# Fitting an antibody to a bacterial thioesterase

How does an antibody grip a surface where acidic side chains sit beside oily methionines, tyrosine rings and exposed loop backbone? Covering nonpolar groups is generally favorable, but polar groups that lose their water need new partners. This site on a thioesterase from Bacteroidota poses both problems at once.

Target sequence: MKNAFRHDIRVRYEETDAMGMVYYGNYARYLEVVRAEMIRAEGLSYVLMEEQGVLMPVLRMNVTYRGIAVYDDLIQAKSVVLGGIGKTITYKTELFVKDRLINESEVELIFLDRARRRPVACPAVFVTALEKFCVF

Starting antibody Fv: VH: EVQLVESGGGLVQPGGSLRLSCAASGYISDDDTIHWVRQAPGKGLEWVGMILMAFDYTRFNPNFKDRFTISADTSKNTAYLQMNSLRAEDTAVYYCATMEYDRMSFDYWGQGTLVTVSS VL: DIQMTQSPSSLSASVGDRVTITCKSSQSLYDKNYGRIQLAWYQQKPGKAPKLLIYWASTLQSGVPSRFSGSGSGTDFTLTISSLQPEDFATYYCQQSAYRLLTFGQGTKVEIK

Backbone model:
Amino acid sequence: MKNAFRHDIRVRYEETDAMGMVYYGNYARYLEVVRAEMIRAEGLSYVLMEEQGVLMPVLRMNVTYRGIAVYDDLIQAKSVVLGGIGKTITYKTELFVKDRLINESEVELIFLDRARRRPVACPAVFVTALEKFCVF
Amino acid sequence: EVQLVESGGGLVQPGGSLRLSCAASGYISDDDTIHWVRQAPGKGLEWVGMILMAFDYTRFNPNFKDRFTISADTSKNTAYLQMNSLRAEDTAVYYCATMEYDRMSFDYWGQGTLVTVSS
Amino acid sequence: DIQMTQSPSSLSASVGDRVTITCKSSQSLYDKNYGRIQLAWYQQKPGKAPKLLIYWASTLQSGVPSRFSGSGSGTDFTLTISSLQPEDFATYYCQQSAYRLLTFGQGTKVEIK
């Protein structure tokens, strides 16, 4: 992924099971961290979007588990935005441990007006910030 | 639908080494683990360690970590327990068993193989 | 390490009796990742491998007779045989998989009176 945002996540003990492996449900949490850090790296945040009255609930999530991570592993995330940013945004994220692909996902979110609970376009300042990660 | 067959047990002198095999027939999911559990004569069950064969990931009961190693040959669908520096207290029946990821319990067991450590 | 203590160590009972075996763990066996109590019960007959009876403290394994049941939460667990049958004379073990060092109870031998 040429335009990928990159972010590292250290696996914590509490995220692992009795076998020492990351419980599969915790990968969704890692994906959320990567999305949040992507916009933060551009000087923005989801808190700022919520202050503008816009929410970003997940519409769908597709996750493929190709390997494992264990306590104290360093997960190296690579994430891009698939296509353009409109009323929805789609993230493609790959997670690696020591250069091995362990997880890949697509997550689609929708932008909602908080007050009216209806779809809206992503605010322009966020579109401008995220355009560098878009791949077509 | 998984069948497990242990082999490689026998008589060995103290300080010796022995390699046990656990051959699996049937499907083992990439998420499922193979465990070694032992039972000394007249005693209870003791967990030895495990391997996740798909990713060559192992964990051990600390009492055995320095003397025992676990490996696998995925082309043969077989896990191995290498036991070194054997002691009389290692005399036991050694079982292999599968642990289903979601249930975290031992659903399939082999018949066991006896290891006797004696002069 | 999580200690698993079974009571009694052995018991004698007659066919048709209700039998209760207890297992106590030194810490809660609730696994917040799985949302499950990671406690299993096994039956072992002489010269045979253990057989899974109960997982998640109270869920009956497929093919196990309904006279077997499990209950409990936190640290205190019970295996019950509602009407003991001749084939139920065996040793029973509890086992935890909520913590990294998997541990078994010391076993409870059920003998014919």

Antibody residues are marked VH (heavy chain) or VL (light chain), and numbering runs sequentially along each chain. All structures and binding effects here are computed, not measured. Each round is compared with the baseline, the best design so far.

## Round 1: What does VH D31->F do in CDR-H1?

The design is predicted to bind better and becomes the baseline. The aspartate has no stable contact with the target, whereas phenylalanine rests against target Y65 and I68. The gain probably comes from covering their nonpolar surfaces.

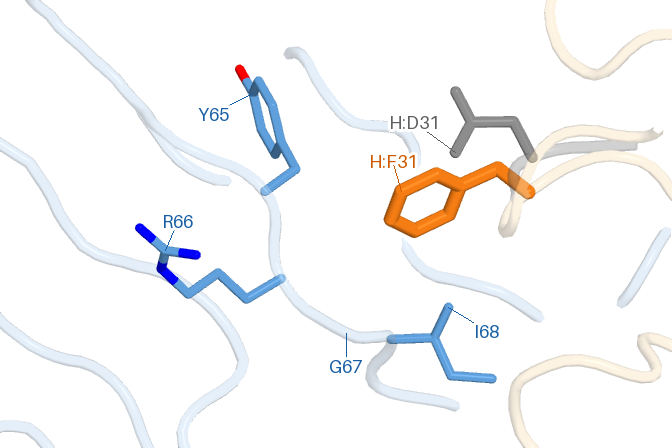
VH D31->F near target Y65 and I68, with the old side chain gray, the new one orange and target residues blue. Dashes in these pictures mark polar contacts in a single prediction; only those that persist from model to model count as bonds in the text.

## Round 2: Does adding a hydroxyl with VH F31->Y matter?

Predicted binding is about the same, so phenylalanine stays. Tyrosine still touches target I68, but trades packing against target Y65 for a hydrogen bond to its backbone. Either ring seems to serve.

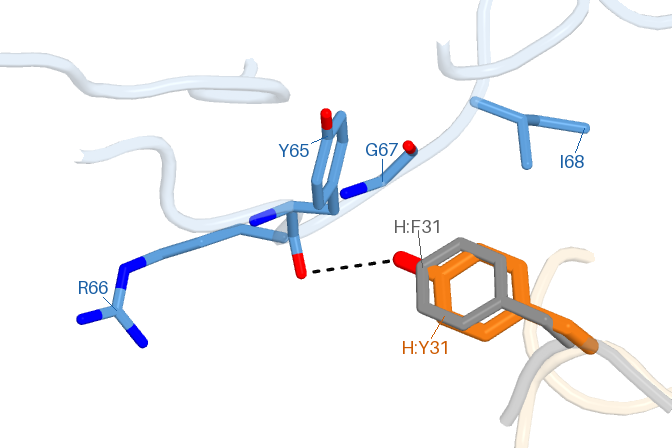
VH F31->Y beside target Y65, R66, G67 and I68.

## Round 3: How does VH M104->W fare in CDR-H3?

It makes little difference to the prediction and is dropped. Both side chains lie against target M19. The larger ring finds no new partner, while VH Y101 and VL N33 lose hydrogen bonds to the backbone of target Y24 and E14, respectively.

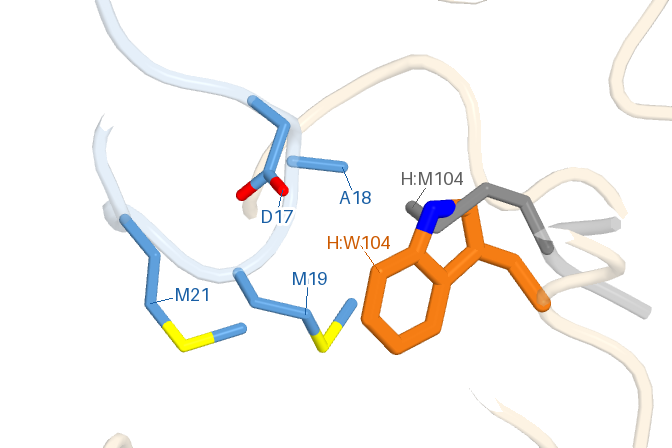
VH M104->W with target D17, A18, M19 and M21.

## Round 4: What happens when VH R59->M removes a charge?

Modelled binding holds level, and the baseline stands. Arginine and methionine both contact target M19, suggesting that this CDR-H2 position has little need for a charge.

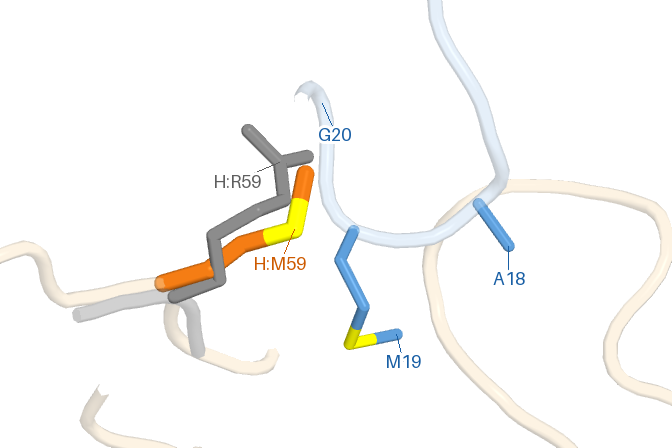
VH R59->M next to target A18, M19 and G20.

## Round 5: What comes of pairing VH F55->M with VL Y34->L?

The pair is predicted to bind far worse and is discarded. In the baseline, VH F55 lies along target R66, G67 and I68, while VL Y34 hydrogen-bonds to target D17 and touches target Y23. The mutant cannot be placed reliably on the target, so its contacts are unknown, and neither mutation can be blamed alone.

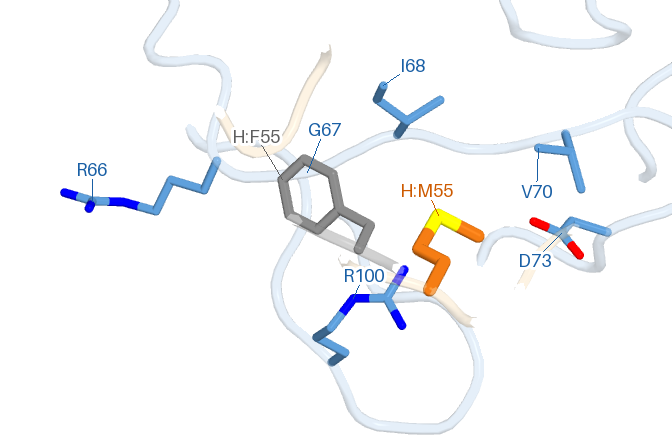
VH F55->M near target R66, G67, I68 and V70.

## Round 6: How do VL N33->L and VL A98->K play out?

Together they leave predicted binding about where it was, and neither is kept. VL N33 hydrogen-bonds to target N26 and the backbone of target E14 and T16. Leucine instead nestles against target E15 and T16 and keeps the contact with target Y23, which may offset the lost bonds. Either residue at VL 98 only grazes target A18.

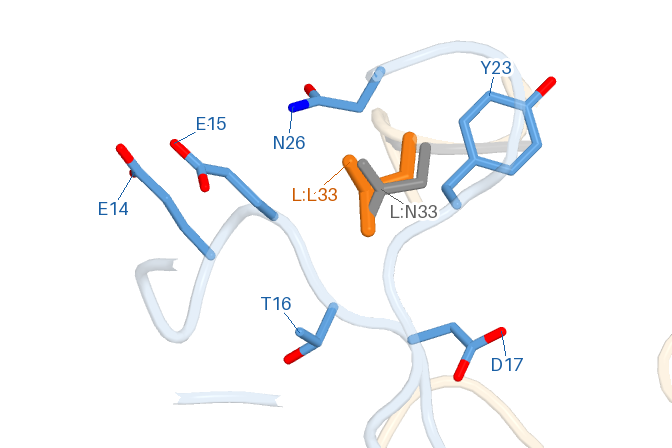
VL N33->L among target E14, E15, T16, Y23 and N26.

## Round 7: What if VH Y57->A removes a ring from CDR-H2?

This design is predicted to bind worse, so tyrosine remains. It spans target M19, M21, I68 and V70 and hydrogen-bonds to the M19 backbone. Alanine reaches only I68, and VH R59 also loses touch with target M19. The position appears to need more bulk than a methyl group.

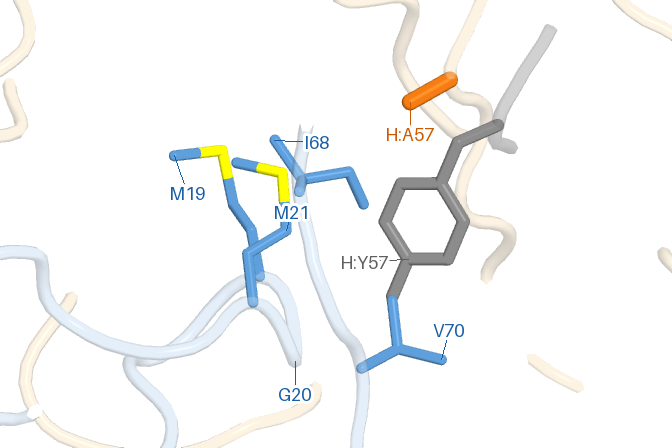
VH Y57->A facing target M19, M21, I68 and V70.

## Round 8: What does a positive charge from VL Y34->R do?

The mutant is predicted to bind better and takes over as the baseline. Arginine keeps the packing against target D17 and Y23 and replaces tyrosine's hydrogen bond to D17 with a salt bridge. That charge pairing is the likely reason, though nearby contacts shift too: VH Y101 now meets target Y23, and VL R100 hydrogen-bonds to target Y13.

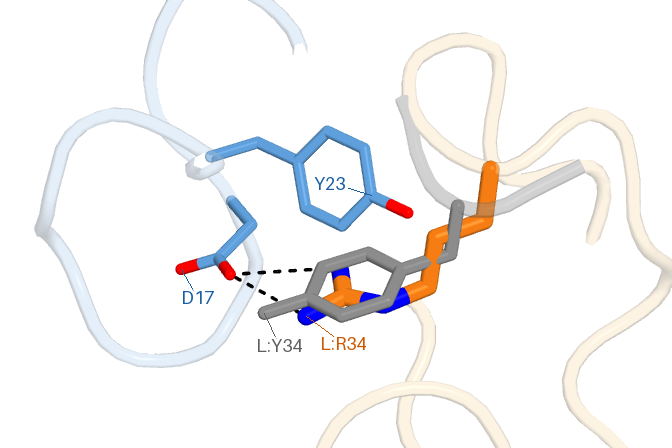
VL Y34->R beside target D17 and Y23.

## Round 9: Does VH F31->Y behave differently alongside VH R59->K?

No real change is predicted, and both mutations are set aside. Tyrosine keeps the contact with target Y65 and adds a hydrogen bond to the backbone of target G67. Lysine only brushes target M19, which arginine leans against. An extra hydrogen bond need not bring a net gain.

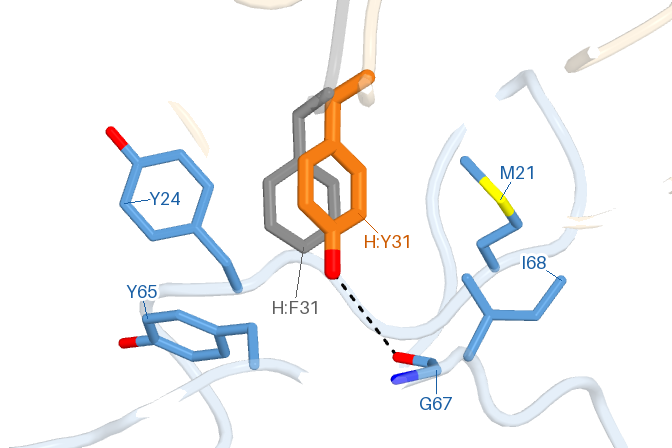
VH F31->Y with target M21, Y24, Y65 and G67.

## Round 10: How does the site respond to VH L52->R?

The design is expected to bind about as well as before, so leucine stays. Both residues touch target M21; arginine's hydrocarbon stem may stand in for leucine.

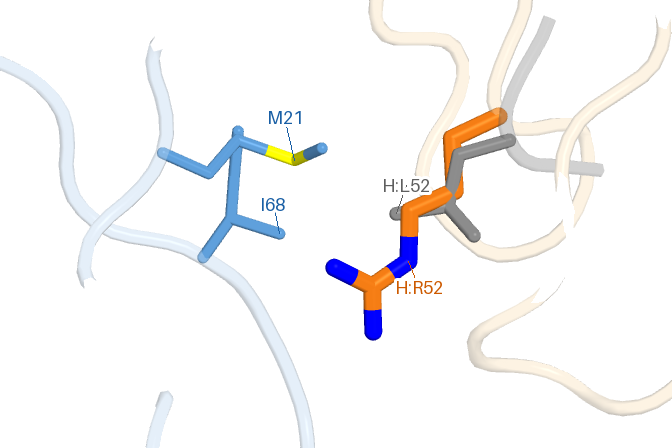
VH L52->R near target M21 and I68.

## Round 11: What follows from VH F55->W plus VH D102->E?

With both, the antibody is predicted to bind better, and they enter the baseline. Tryptophan gives up target Y65 but still covers target R66, G67 and I68, adding a hydrogen bond to the R66 backbone. The longer glutamate hydrogen-bonds to target Y23 and Y24, where aspartate reaches only Y23. Either mutation, or both, could explain the gain.

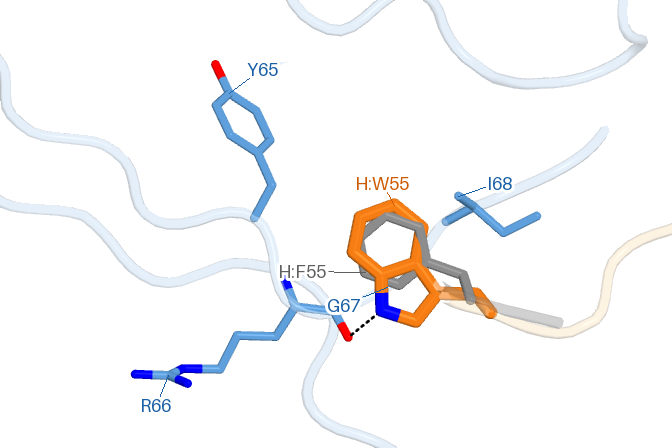
VH F55->W alongside target Y65, R66, G67 and I68.

## Round 12: What if VH E102->L and VL R34->A remove two charges?

Predicted binding is far worse, and the baseline is retained. Leucine still touches target Y24 and alanine target Y23, but glutamate's hydrogen bonds and arginine's salt bridge to target D17 are gone. Nonpolar contact seems a poor substitute here, although the two losses cannot be separated.

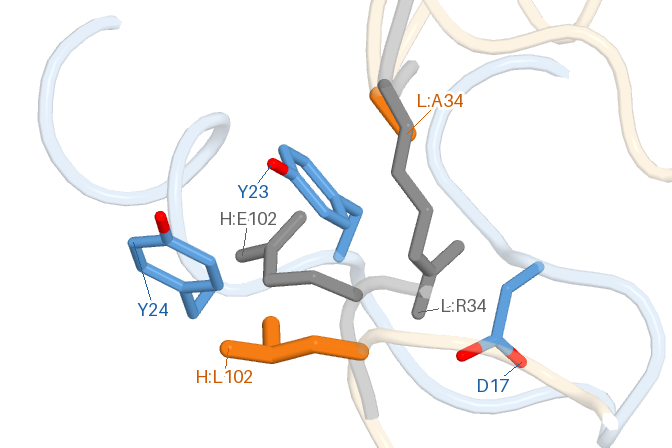
VL R34->A and VH E102->L around target D17, Y23 and Y24.

## Round 13: Does VH F106->Y make a difference?

Hardly any is predicted, so it is not carried forward. Neither ring makes lasting contact with the target. Indirect shifts go both ways: VH H35 regains target M19, while VH E102 and VL R100 lose hydrogen bonds to target Y24 and Y13, respectively.

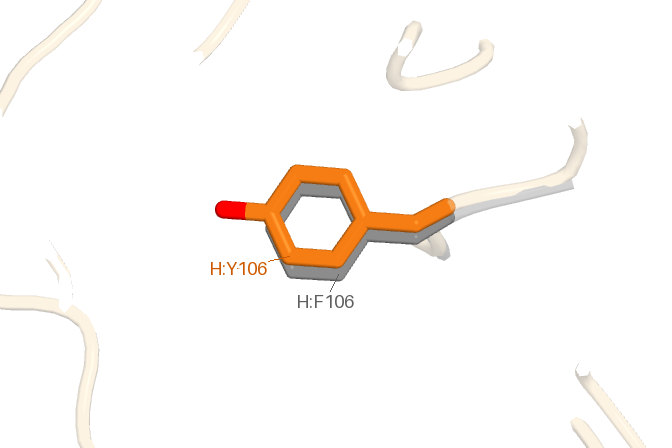
VH F106->Y, with no target residue close enough to draw.

## Round 14: Where do VH Y57->F and VL Q38->L lead?

They give a new baseline that is predicted to bind better. Phenylalanine keeps target I68 and V70 and picks up G20, while losing M21 and the hydrogen bond to the M19 backbone. VL 38 has no stable target contact before or after. Elsewhere, VH Y101 swaps its hydrogen bond to the target Y24 backbone for one to target D17. These mixed changes do not clearly explain the gain or single out either mutation.

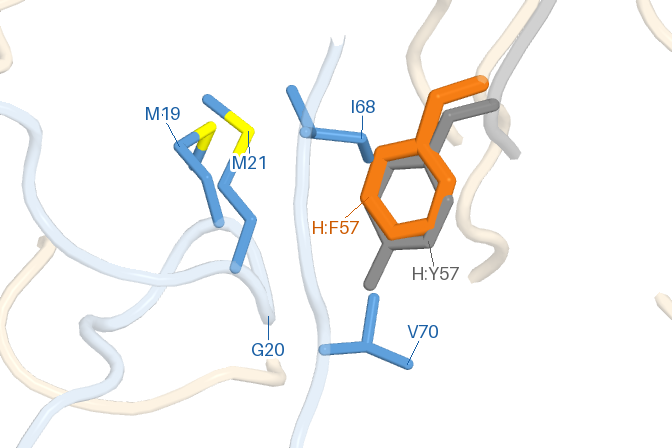
VH Y57->F with target M19, G20, M21, I68 and V70.

## Round 15: How does an acid from VH M50->E fare?

It is predicted to bind worse, and methionine stays. VH M50 sits against target M19, whereas glutamate scarcely reaches it, and VH H35 loses its M19 contact too. VH R59 gains hydrogen bonds to the target backbone, but these apparently cannot repay putting a charge beside an oily side chain.

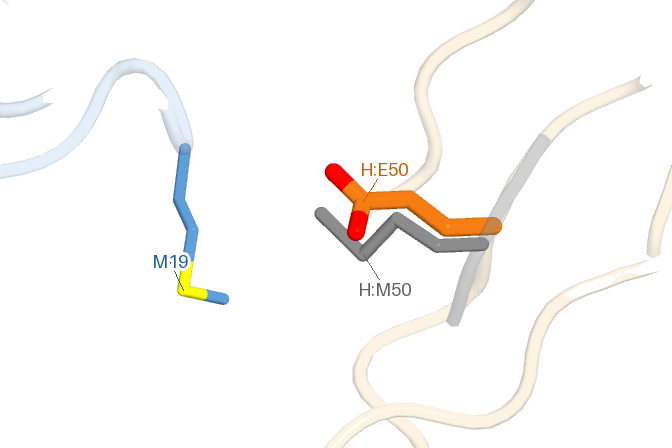
VH M50->E next to target M19.

## Round 16: What happens when VH F31->D restores the original residue?

The reversion is predicted to bind worse and is dropped. By now phenylalanine touches target M21, Y24 and Y65, and aspartate holds none of them. As in round 1, a ring here seems to provide useful packing.

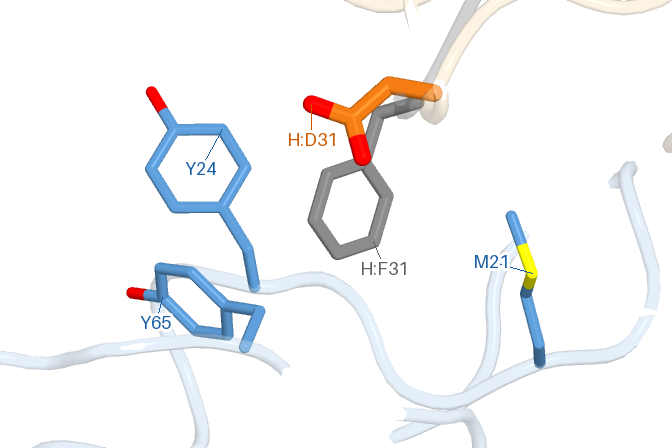
VH F31->D near target M21, Y24 and Y65.

## Round 17: What does the larger ring of VH Y101->W do?

The mutant is predicted to bind far worse, so tyrosine is kept. Tryptophan preserves the hydrogen bond to target D17 and the contacts with target M21, Y23 and Y24, but loses tyrosine's packing against target D17 and M19. Several other VH contacts rearrange. The bigger ring may fit poorly, though the contacts alone do not account for so large a drop.

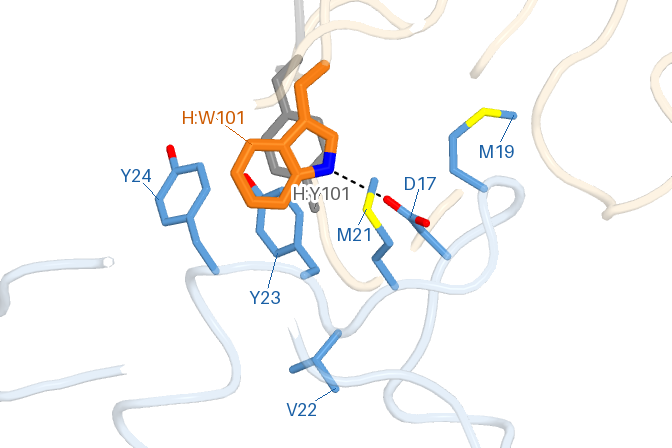
VH Y101->W among target D17, M19, M21, Y23 and Y24.

## What this target wants from a binder

The best design comes from round 14 and carries VH D31->F, F55->W, Y57->F and D102->E, with VL Y34->R and Q38->L. It is predicted to bind far better than the start, with a confidently modelled interface.

Final sequence: VH: EVQLVESGGGLVQPGGSLRLSCAASGYISDFDTIHWVRQAPGKGLEWVGMILMAWDFTRFNPNFKDRFTISADTSKNTAYLQMNSLRAEDTAVYYCATMEYERMSFDYWGQGTLVTVSS VL: DIQMTQSPSSLSASVGDRVTITCKSSQSLYDKNRGRILLAWYQQKPGKAPKLLIYWASTLQSGVPSRFSGSGSGTDFTLTISSLQPEDFATYYCQQSAYRLLTFGQGTKVEIK

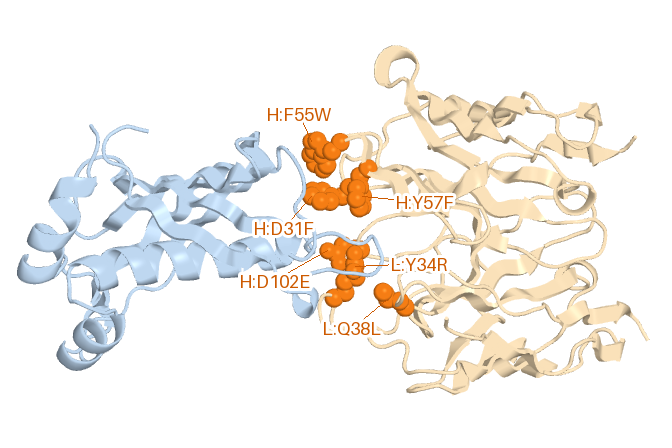
The final complex, with the target pale blue, the antibody pale orange and mutated side chains as orange spheres.

The predictions favor aromatic cover on the site's nonpolar side: phenylalanine or tyrosine at VH 31 against target Y65, and rings at VH 55 and 57 along target R66 to I68 and V70. Around target M19, they prefer methionine to glutamate at VH 50. VH 101 spans target D17, M19, M21, Y23 and Y24, and does much better as tyrosine than as tryptophan.

On the polar side, they favor arginine at VL 34 opposite target D17. Glutamate at VH 102 appears to suit target Y23 and Y24, though it, VH W55, VH F57 and VL L38 are supported only by paired mutations. VH 52, 59, 104 and 106 and VL 33 and 98 tolerate the replacements tried.

The predictions argue against acids at VH 31 or 50, shrinking VH 57 to alanine, enlarging VH 101, removing the rings at VH 55 and VL 34 together, or making both VH 102 and VL 34 nonpolar.